# Designing a minibinder against Streptosporangiales thioredoxin

Target, thioredoxin from Streptosporangiales: MSTAIATTDTFDELINGDLPVLVEFGAVWCGPCRMIEPVLEEMSVEYADRLRVAKIDVDEHPEIAMRYGALSVPTLILFKDGEQIRRTVGARPKRQLLKALEGGF

Starting binder: DAELERLFRVRIALFRRNGLPSGREERLMRRRYREVRGDRMAFRVFLRTMGNMFEQMLRDRRRRRRDDDDDDDDDRRHR

Modelled complex:
């Protein structure tokens, strides 16, 4: 499954779904967010059977960004059963991202 | 509102001294600024995330230089 777009209305259902969800908190003006976009798309396909990948715009949904303390972009948070189990900030190569998420999916 | 606009201008000027938004990024930041400046929560999130992004980019730039120095920087630097 390709990368989903999360909104305030869909966020709680997304993170409480059957698979762990990697959520990128980003913004349209965020250059580093554009740099990791291909990596996230690769992961959404490669791990489709055990990981969901989603993106949320912090300017459009500031209340969600504040709720999870995602006040830098990009911030990547891995949710499992509604709980944050992994978190990383900044654009990183795929190998470093996978290491930060190790054990979470 | 005048205080927040000044804060935005000062931050853009500071980051330009560090080479840190491209022209495209700056245009998108200015457009988003106009969209959020009337909503206090959205504007504070916008300013916070913009500033933190640039700090993280500078931190990552320093980390990348240390990693290159530790690994195989002789080969790369001598090109």
């Amino acid at each position: 499954m390709s990368t989903a777009i999360a909104t305030t209305d869909t966020f709680d259902e997304l993170i409480n779904g059957d698979l762990p969800v990697l959520v990128e908190f980003g913004a349209v003006w965020c250059g580093p967010c554009r740099m990791i976009e291909p990596v996230l798309e690769e992961m959404s396909v490669e791990y489709a059977d055990r990981l969901r990948v989603a993106k949320i715009d912090v300017d459009e949904h500031p209340e969600i960004a504040m709720r999870y303390g995602a006040l830098s972009v990009p911030t990547l948070i891995l949710f499992k059963d509604g709980e944050q189990i992994r978190r990383t900030v900044g654009a990183r190569p795929k190998r470093q991202l996978l290491k930060a998420l190790e054990g979470g999916f | 509102d005048a205080e927040l606009e000044r804060l935005f201008r000062v931050r853009i000027a500071l980051f330009r001294r560090n080479g840190l938004p491209s022209g495209r990024e700056e245009r998108l930041m200015r457009r988003r600024y106009r969209e959020v400046r009337g909503d206090r929560m959205a504007f504070r999130v916008f300013l916070r995330t913009m500033g933190n992004m640039f700090e993280q980019m500078l931190r990552d730039r320093r980390r990348r230089r240390r990693d290159d120095d530790d690994d195989d920087d002789d080969d790369r630097r001598h090109r």

Every structure and binding effect described here is computed, and none has been measured.

## 1. Position 46

Phe46, in the binder's third helix, rests against the target's Trp29. What does changing phenylalanine 46 to tryptophan do?

Predicted affinity decreases sharply. The new ring still meets Trp29, but binder Arg32 loses its salt bridges to target Asp57 and Glu60, and binder Thr49 leaves target Val58. The larger ring probably crowds its neighbors out of place.

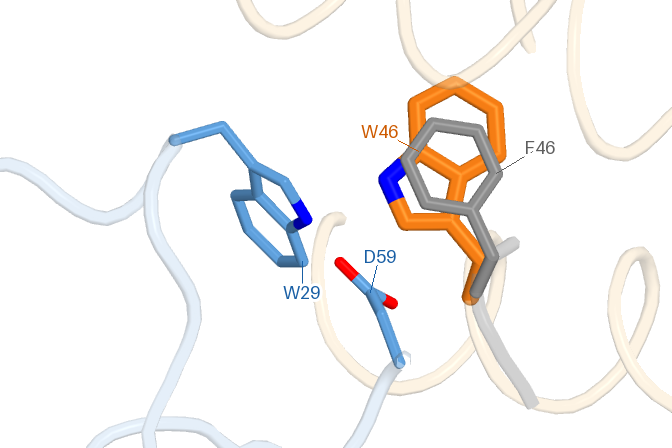
Phenylalanine 46 to tryptophan beside target Trp29 and Asp59, with the old side chain gray, the new one orange and target residues blue. Only one of the repeated predictions is pictured each time, with dashes for its possible hydrogen bonds; a bond that most other predictions lack is treated as absent in the text.

## 2. Position 60

Binder Asp60, farther along that helix, forms a salt bridge with target Arg92. What follows from changing aspartate 60 to arginine?

Predicted affinity is about the same, so the substitution is not kept. Arg60 finds no lasting partner. Binder Val45 gains target Val58 and Leu71, while binder Thr49 and Met57 lose target Val58 and Pro32, respectively. The salt bridge may be worth little, or these shifts may offset its loss.

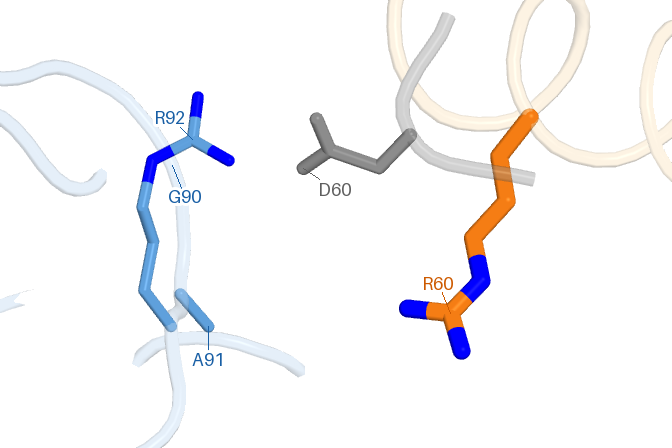
Aspartate 60 to arginine, with target Gly90, Ala91 and Arg92.

## 3. Position 24

In the binder's second helix, Arg24 lies near another positive charge, target Arg34. How does arginine 24 to glutamate fare?

The prediction hardly moves, and the starting binder remains the working design. Glu24 makes no stable contact, although binder Glu25 now pairs with Arg34. Charges exposed to water are screened, which may explain why relieving the repulsion gains nothing.

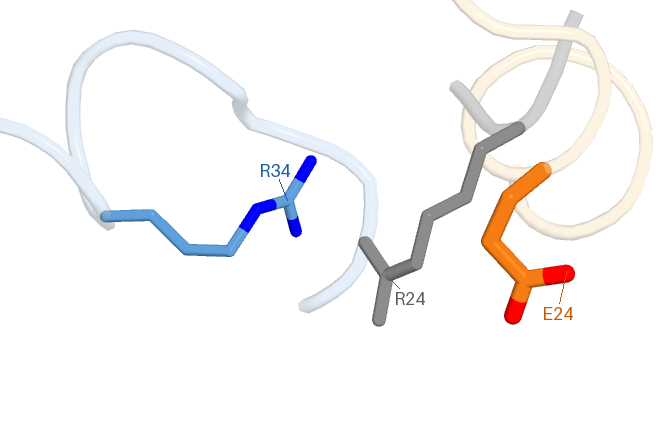
Arginine 24 to glutamate, with target Arg34.

## 4. Positions 36 and 46

Binder Val36, in the second helix, grazes target Asp59, while Phe46 meets target Trp29. What happens with valine 36 to alanine plus phenylalanine 46 to tyrosine?

This variant comes out far behind in the prediction and cannot be placed reliably on the target. Tyrosine's hydroxyl may fit poorly in a snug, nonpolar site, but the smaller residue at 36 could also be responsible.

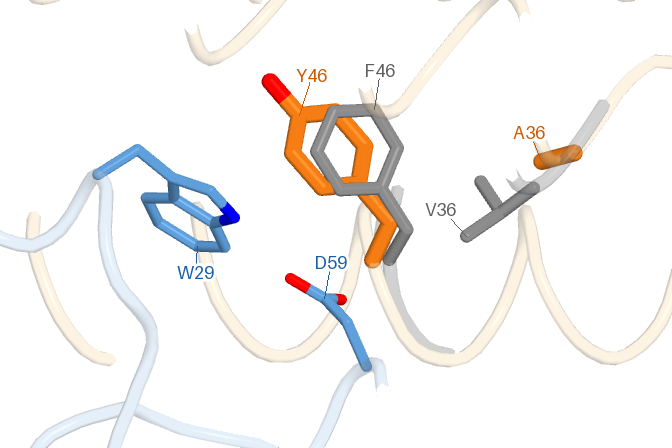
Phenylalanine 46 to tyrosine and valine 36 to alanine, laid onto the earlier design's pose, with target Trp29 and Asp59.

## 5. Positions 45 and 56

On the binder's third helix, Val45 touches target Pro62 and Met66, and Gln56 touches Val89 in a target strand. What comes of valine 45 to leucine with glutamine 56 to valine?

Predicted affinity increases, and this becomes the working design. Leu45 keeps only Pro62, and Val56 keeps Val89. Binder Leu28 gains target Val28, and binder Thr49 gains target Trp29. Meanwhile, binder Arg32 gives up target Asp57 and Glu60, and binder Met41 leaves target Glu63.

Leucine's reach and valine's nonpolar surface plausibly suit their hydrophobic partners, though this variant cannot divide the credit. Since Arg32 loses the same bridges as in variant 1, their loss alone probably does not explain that decline.

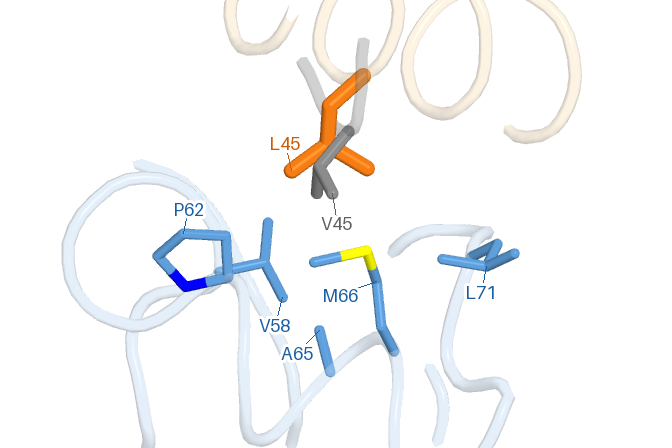
Valine 45 to leucine, with target Val58, Pro62, Ala65, Met66 and Leu71.

## 6. Positions 28 and 59

Binder Leu28, in the second helix, lies against target Val28 and Trp29, whereas binder Arg59, in the third, has no regular partner. How do leucine 28 to histidine and arginine 59 to leucine compare?

The pair comes out behind in the prediction. His28 touches the same residues, and Leu59 also lacks a partner. Polar histidine may suit this hydrophobic patch less well, but either substitution could carry the cost.

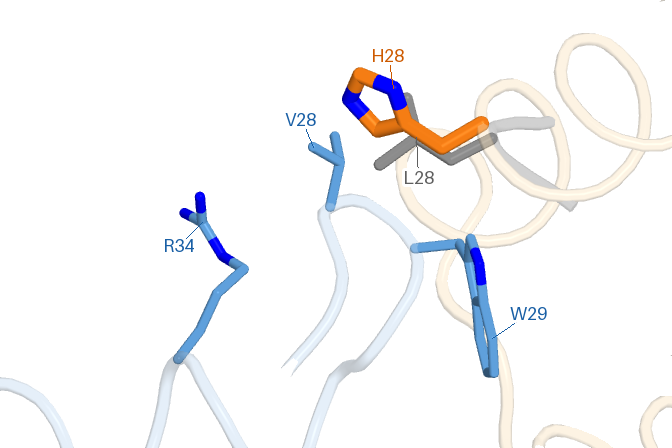
Leucine 28 to histidine, with target Val28, Trp29 and Arg34.

## 7. Position 48

Arg48, in the binder's third helix, leans on target Leu71. Does arginine 48 to lysine matter?

Predicted affinity stays level, and the working design stands. Lys48 also touches Leu71, probably because both side chains offer a long hydrocarbon stem.

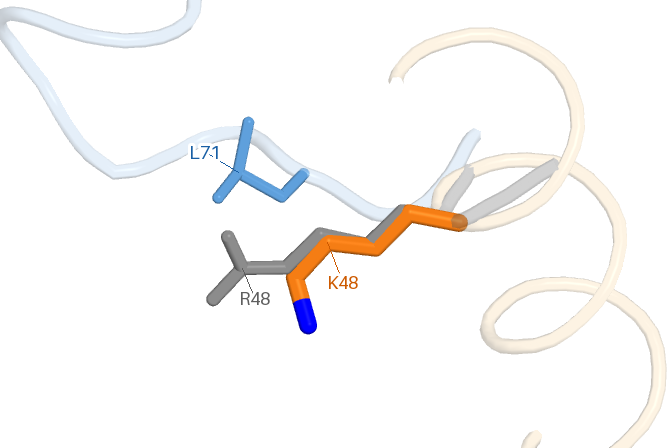
Arginine 48 to lysine, with target Leu71.

## 8. Positions 24 and 46

Binder Arg24 sits near target Arg34, and binder Phe46 against target Trp29. What results from arginine 24 to aspartate with phenylalanine 46 to methionine?

There is a large decrease in predicted affinity. The binder docks differently: Met46 now meets target Leu71 and Ser72, hydrogen bonding to the latter through its backbone, and Asp24 has no stable contact. Because an acidic residue at 24 was tolerated earlier, losing the ring against Trp29 is the likelier cause.

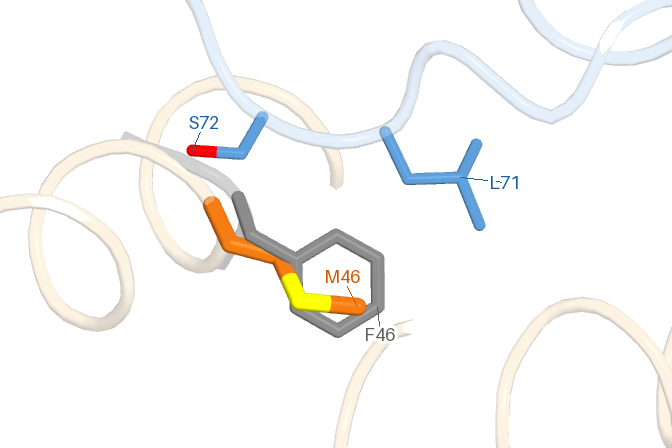
Phenylalanine 46 to methionine, with the old binder laid onto the new pose beside target Leu71 and Ser72.

## 9. Positions 25 and 28

Binder Glu25 touches target Gly31 and hydrogen bonds to its backbone, while binder Leu28 covers target Val28 and Trp29. What is the effect of glutamate 25 to lysine plus leucine 28 to methionine?

Predicted affinity decreases steeply, and no dependable binding arrangement emerges. Lysine cannot accept a hydrogen bond as glutamate does, and it brings positive charge toward target Arg34. Flexible methionine might also fit less snugly, and the two effects cannot be separated.

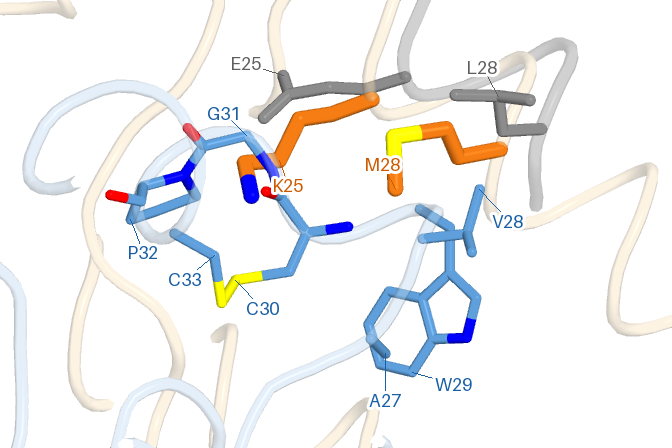
Glutamate 25 to lysine and leucine 28 to methionine, laid onto the earlier design's pose, with target Ala27 through Cys33.

## 10. Position 49

Thr49, in the binder's third helix, contacts target Trp29 and Leu71. What does threonine 49 to isoleucine bring?

The variant comes out ahead in the prediction and becomes the working design. Ile49 keeps those contacts and adds target Val58, Ser72 and Val73. It retains threonine's branched shape but replaces the hydroxyl with a larger nonpolar group, apparently filling the hydrophobic space between these target loops.

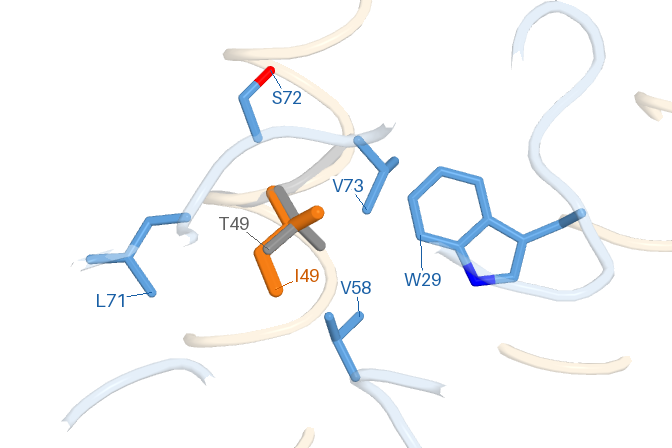
Threonine 49 to isoleucine, with target Trp29, Val58, Leu71, Ser72 and Val73.

## 11. Position 45

Binder Leu45 rests on Pro62 in a target helix. What happens on changing leucine 45 to valine?

The reversal falls far behind in the prediction. Val45 only brushes Pro62, so leucine's extra length seems important here. Leucine may therefore have contributed to the gain in variant 5, although Ile49 was absent then.

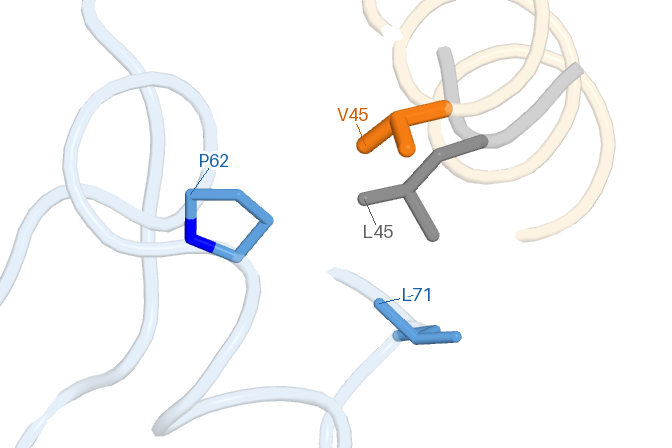
Leucine 45 to valine, with target Pro62 and Leu71.

## 12. Positions 60 and 71

Binder Asp60 now just skims target Gly90 and Ala91, and Asp71, in a binder loop, has no lasting target contact. How does aspartate 60 to arginine fare alongside aspartate 71 to asparagine?

Predicted affinity decreases greatly, and the binder's placement becomes uncertain. Arg60 was tolerated in the starting design, so the altered background or the pairing may matter. Both substitutions make the binder more positive, but the contacts offer no clear explanation.

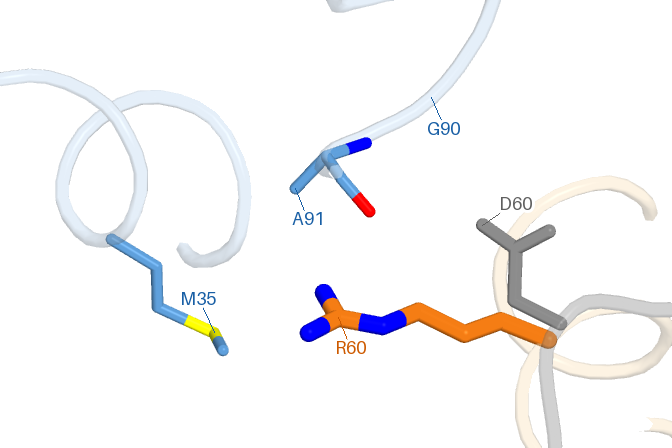
Aspartate 60 to arginine, with target Met35, Gly90 and Ala91.

## 13. Position 52

Asn52, in the binder's third helix, hydrogen bonds to the backbone of target Leu71 and, through its own backbone, to target Ser72. What does asparagine 52 to histidine change?

The prediction puts this variant far behind. His52 touches both residues but makes neither bond. Binder Ile49 loses its contact with Ser72, and binder Met53 its hydrogen bond there. New links from binder Leu45 to target Leu71 and from binder Asp60 to the target's Ala91 backbone do not compensate. Asparagine's compact amide probably fits this loop as a ring cannot.

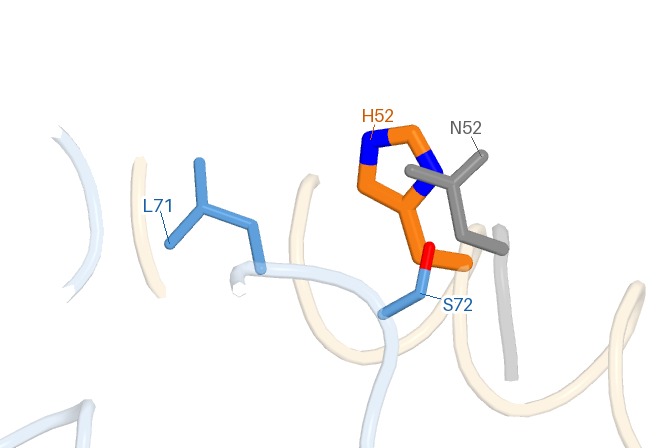
Asparagine 52 to histidine, with target Leu71 and Ser72.

## 14. Positions 57 and 71

Binder Met57, in the third helix, covers target Pro32, while binder Asp71 has no partner. What follows from methionine 57 to glutamate with aspartate 71 to asparagine?

Predicted affinity decreases. Glu57 still reaches Pro32, and Asn71 stays unengaged. A charged group against proline's nonpolar ring is the likely cost, though that substitution is not tested alone.

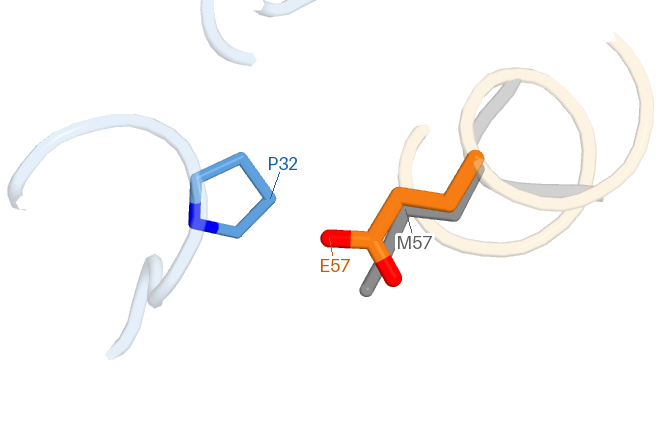
Methionine 57 to glutamate, with target Pro32.

## 15. Positions 53 and 71

Binder Met53 nestles among target Trp29, Cys30, Pro32 and Val73, and its backbone hydrogen bonds to target Ser72. How does methionine 53 to phenylalanine do, together with aspartate 71 to asparagine in the binder's unengaged loop?

This combination comes out behind in the prediction. Phe53 keeps the packing partners but loses the hydrogen bond, and Asn71 remains free. Binder Met50 leaves Trp29, while binder Leu45 gains target Met66. A rigid ring may shift the helix where methionine can bend to fit, although Asn71 could contribute.

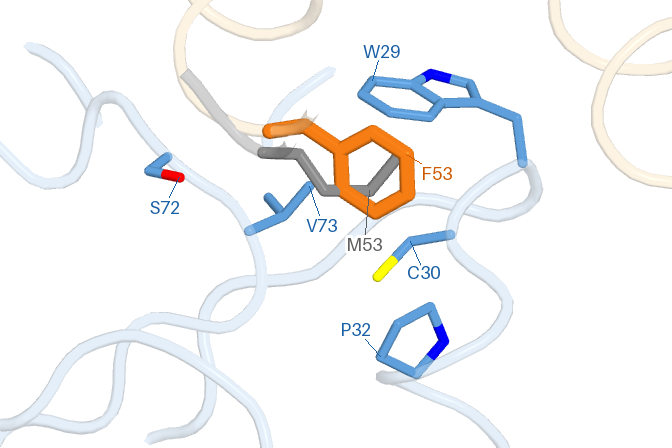
Methionine 53 to phenylalanine, with target Trp29, Cys30, Pro32, Ser72 and Val73.

## 16. Positions 39 and 71

Binder loop residues Asp39 and Asp71 have no persistent target contacts. What do aspartate 39 to asparagine and aspartate 71 to asparagine do?

Predicted affinity is essentially unchanged, and neither is kept. Neither asparagine engages the target. Asn71 thus looks harmless, which points toward its companion substitutions in variants 12, 14 and 15.

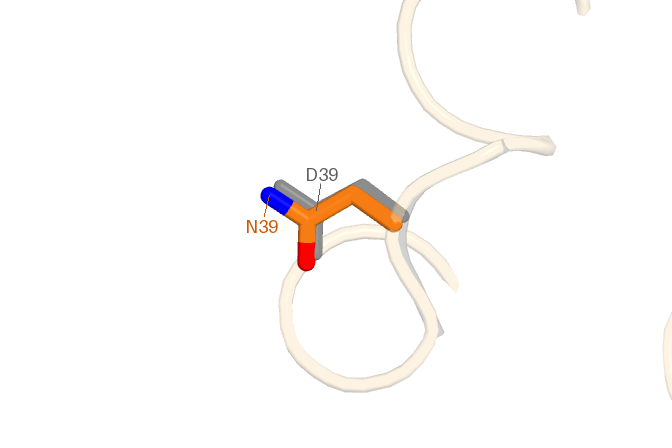
Aspartate 39 to asparagine, with no target residue close enough to draw.

## What the predictions favor

The best design is variant 10, carrying valine 45 to leucine, threonine 49 to isoleucine and glutamine 56 to valine. It comes out far ahead of the start in the prediction, with a confidently modelled interface.

Final binder: DAELERLFRVRIALFRRNGLPSGREERLMRRRYREVRGDRMAFRLFLRIMGNMFEVMLRDRRRRRRDDDDDDDDDRRHR

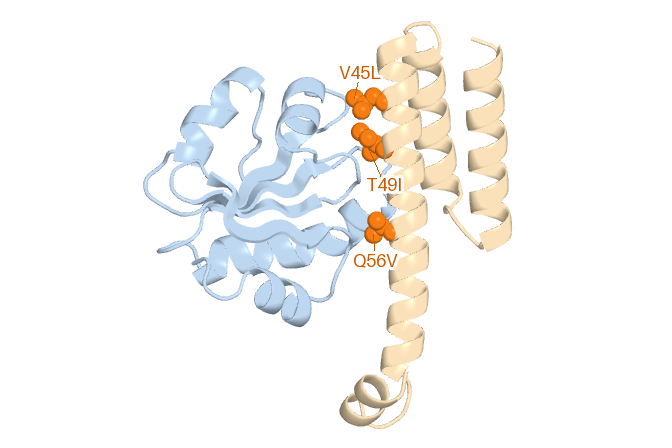
The final complex, with the target pale blue, the binder pale orange and side chains that differ from the start as orange spheres.

The predictions favor a closely fitted hydrophobic face around the target's Trp29, supplied by binder Leu28, Met29, Phe46, Ile49, Met50 and Met53, with Arg32 alongside pairing with target Asp59. The clearest preferences are isoleucine at 49, leucine at 45 against target Pro62, phenylalanine at 46, and asparagine at 52 for hydrogen bonding to the target's Leu71–Ser72 loop. Paired substitutions more tentatively support glutamate at 25, leucine at 28, flexible methionines at 53 and 57, and valine at 56.

They disfavor bulkier rings at 46, 52 and 53, a shorter side chain at 45, and probably polar groups on the hydrophobic face. Charge changes at 24 and in the binder's loops offer no predicted gain, and arginine at 60 is at best neutral.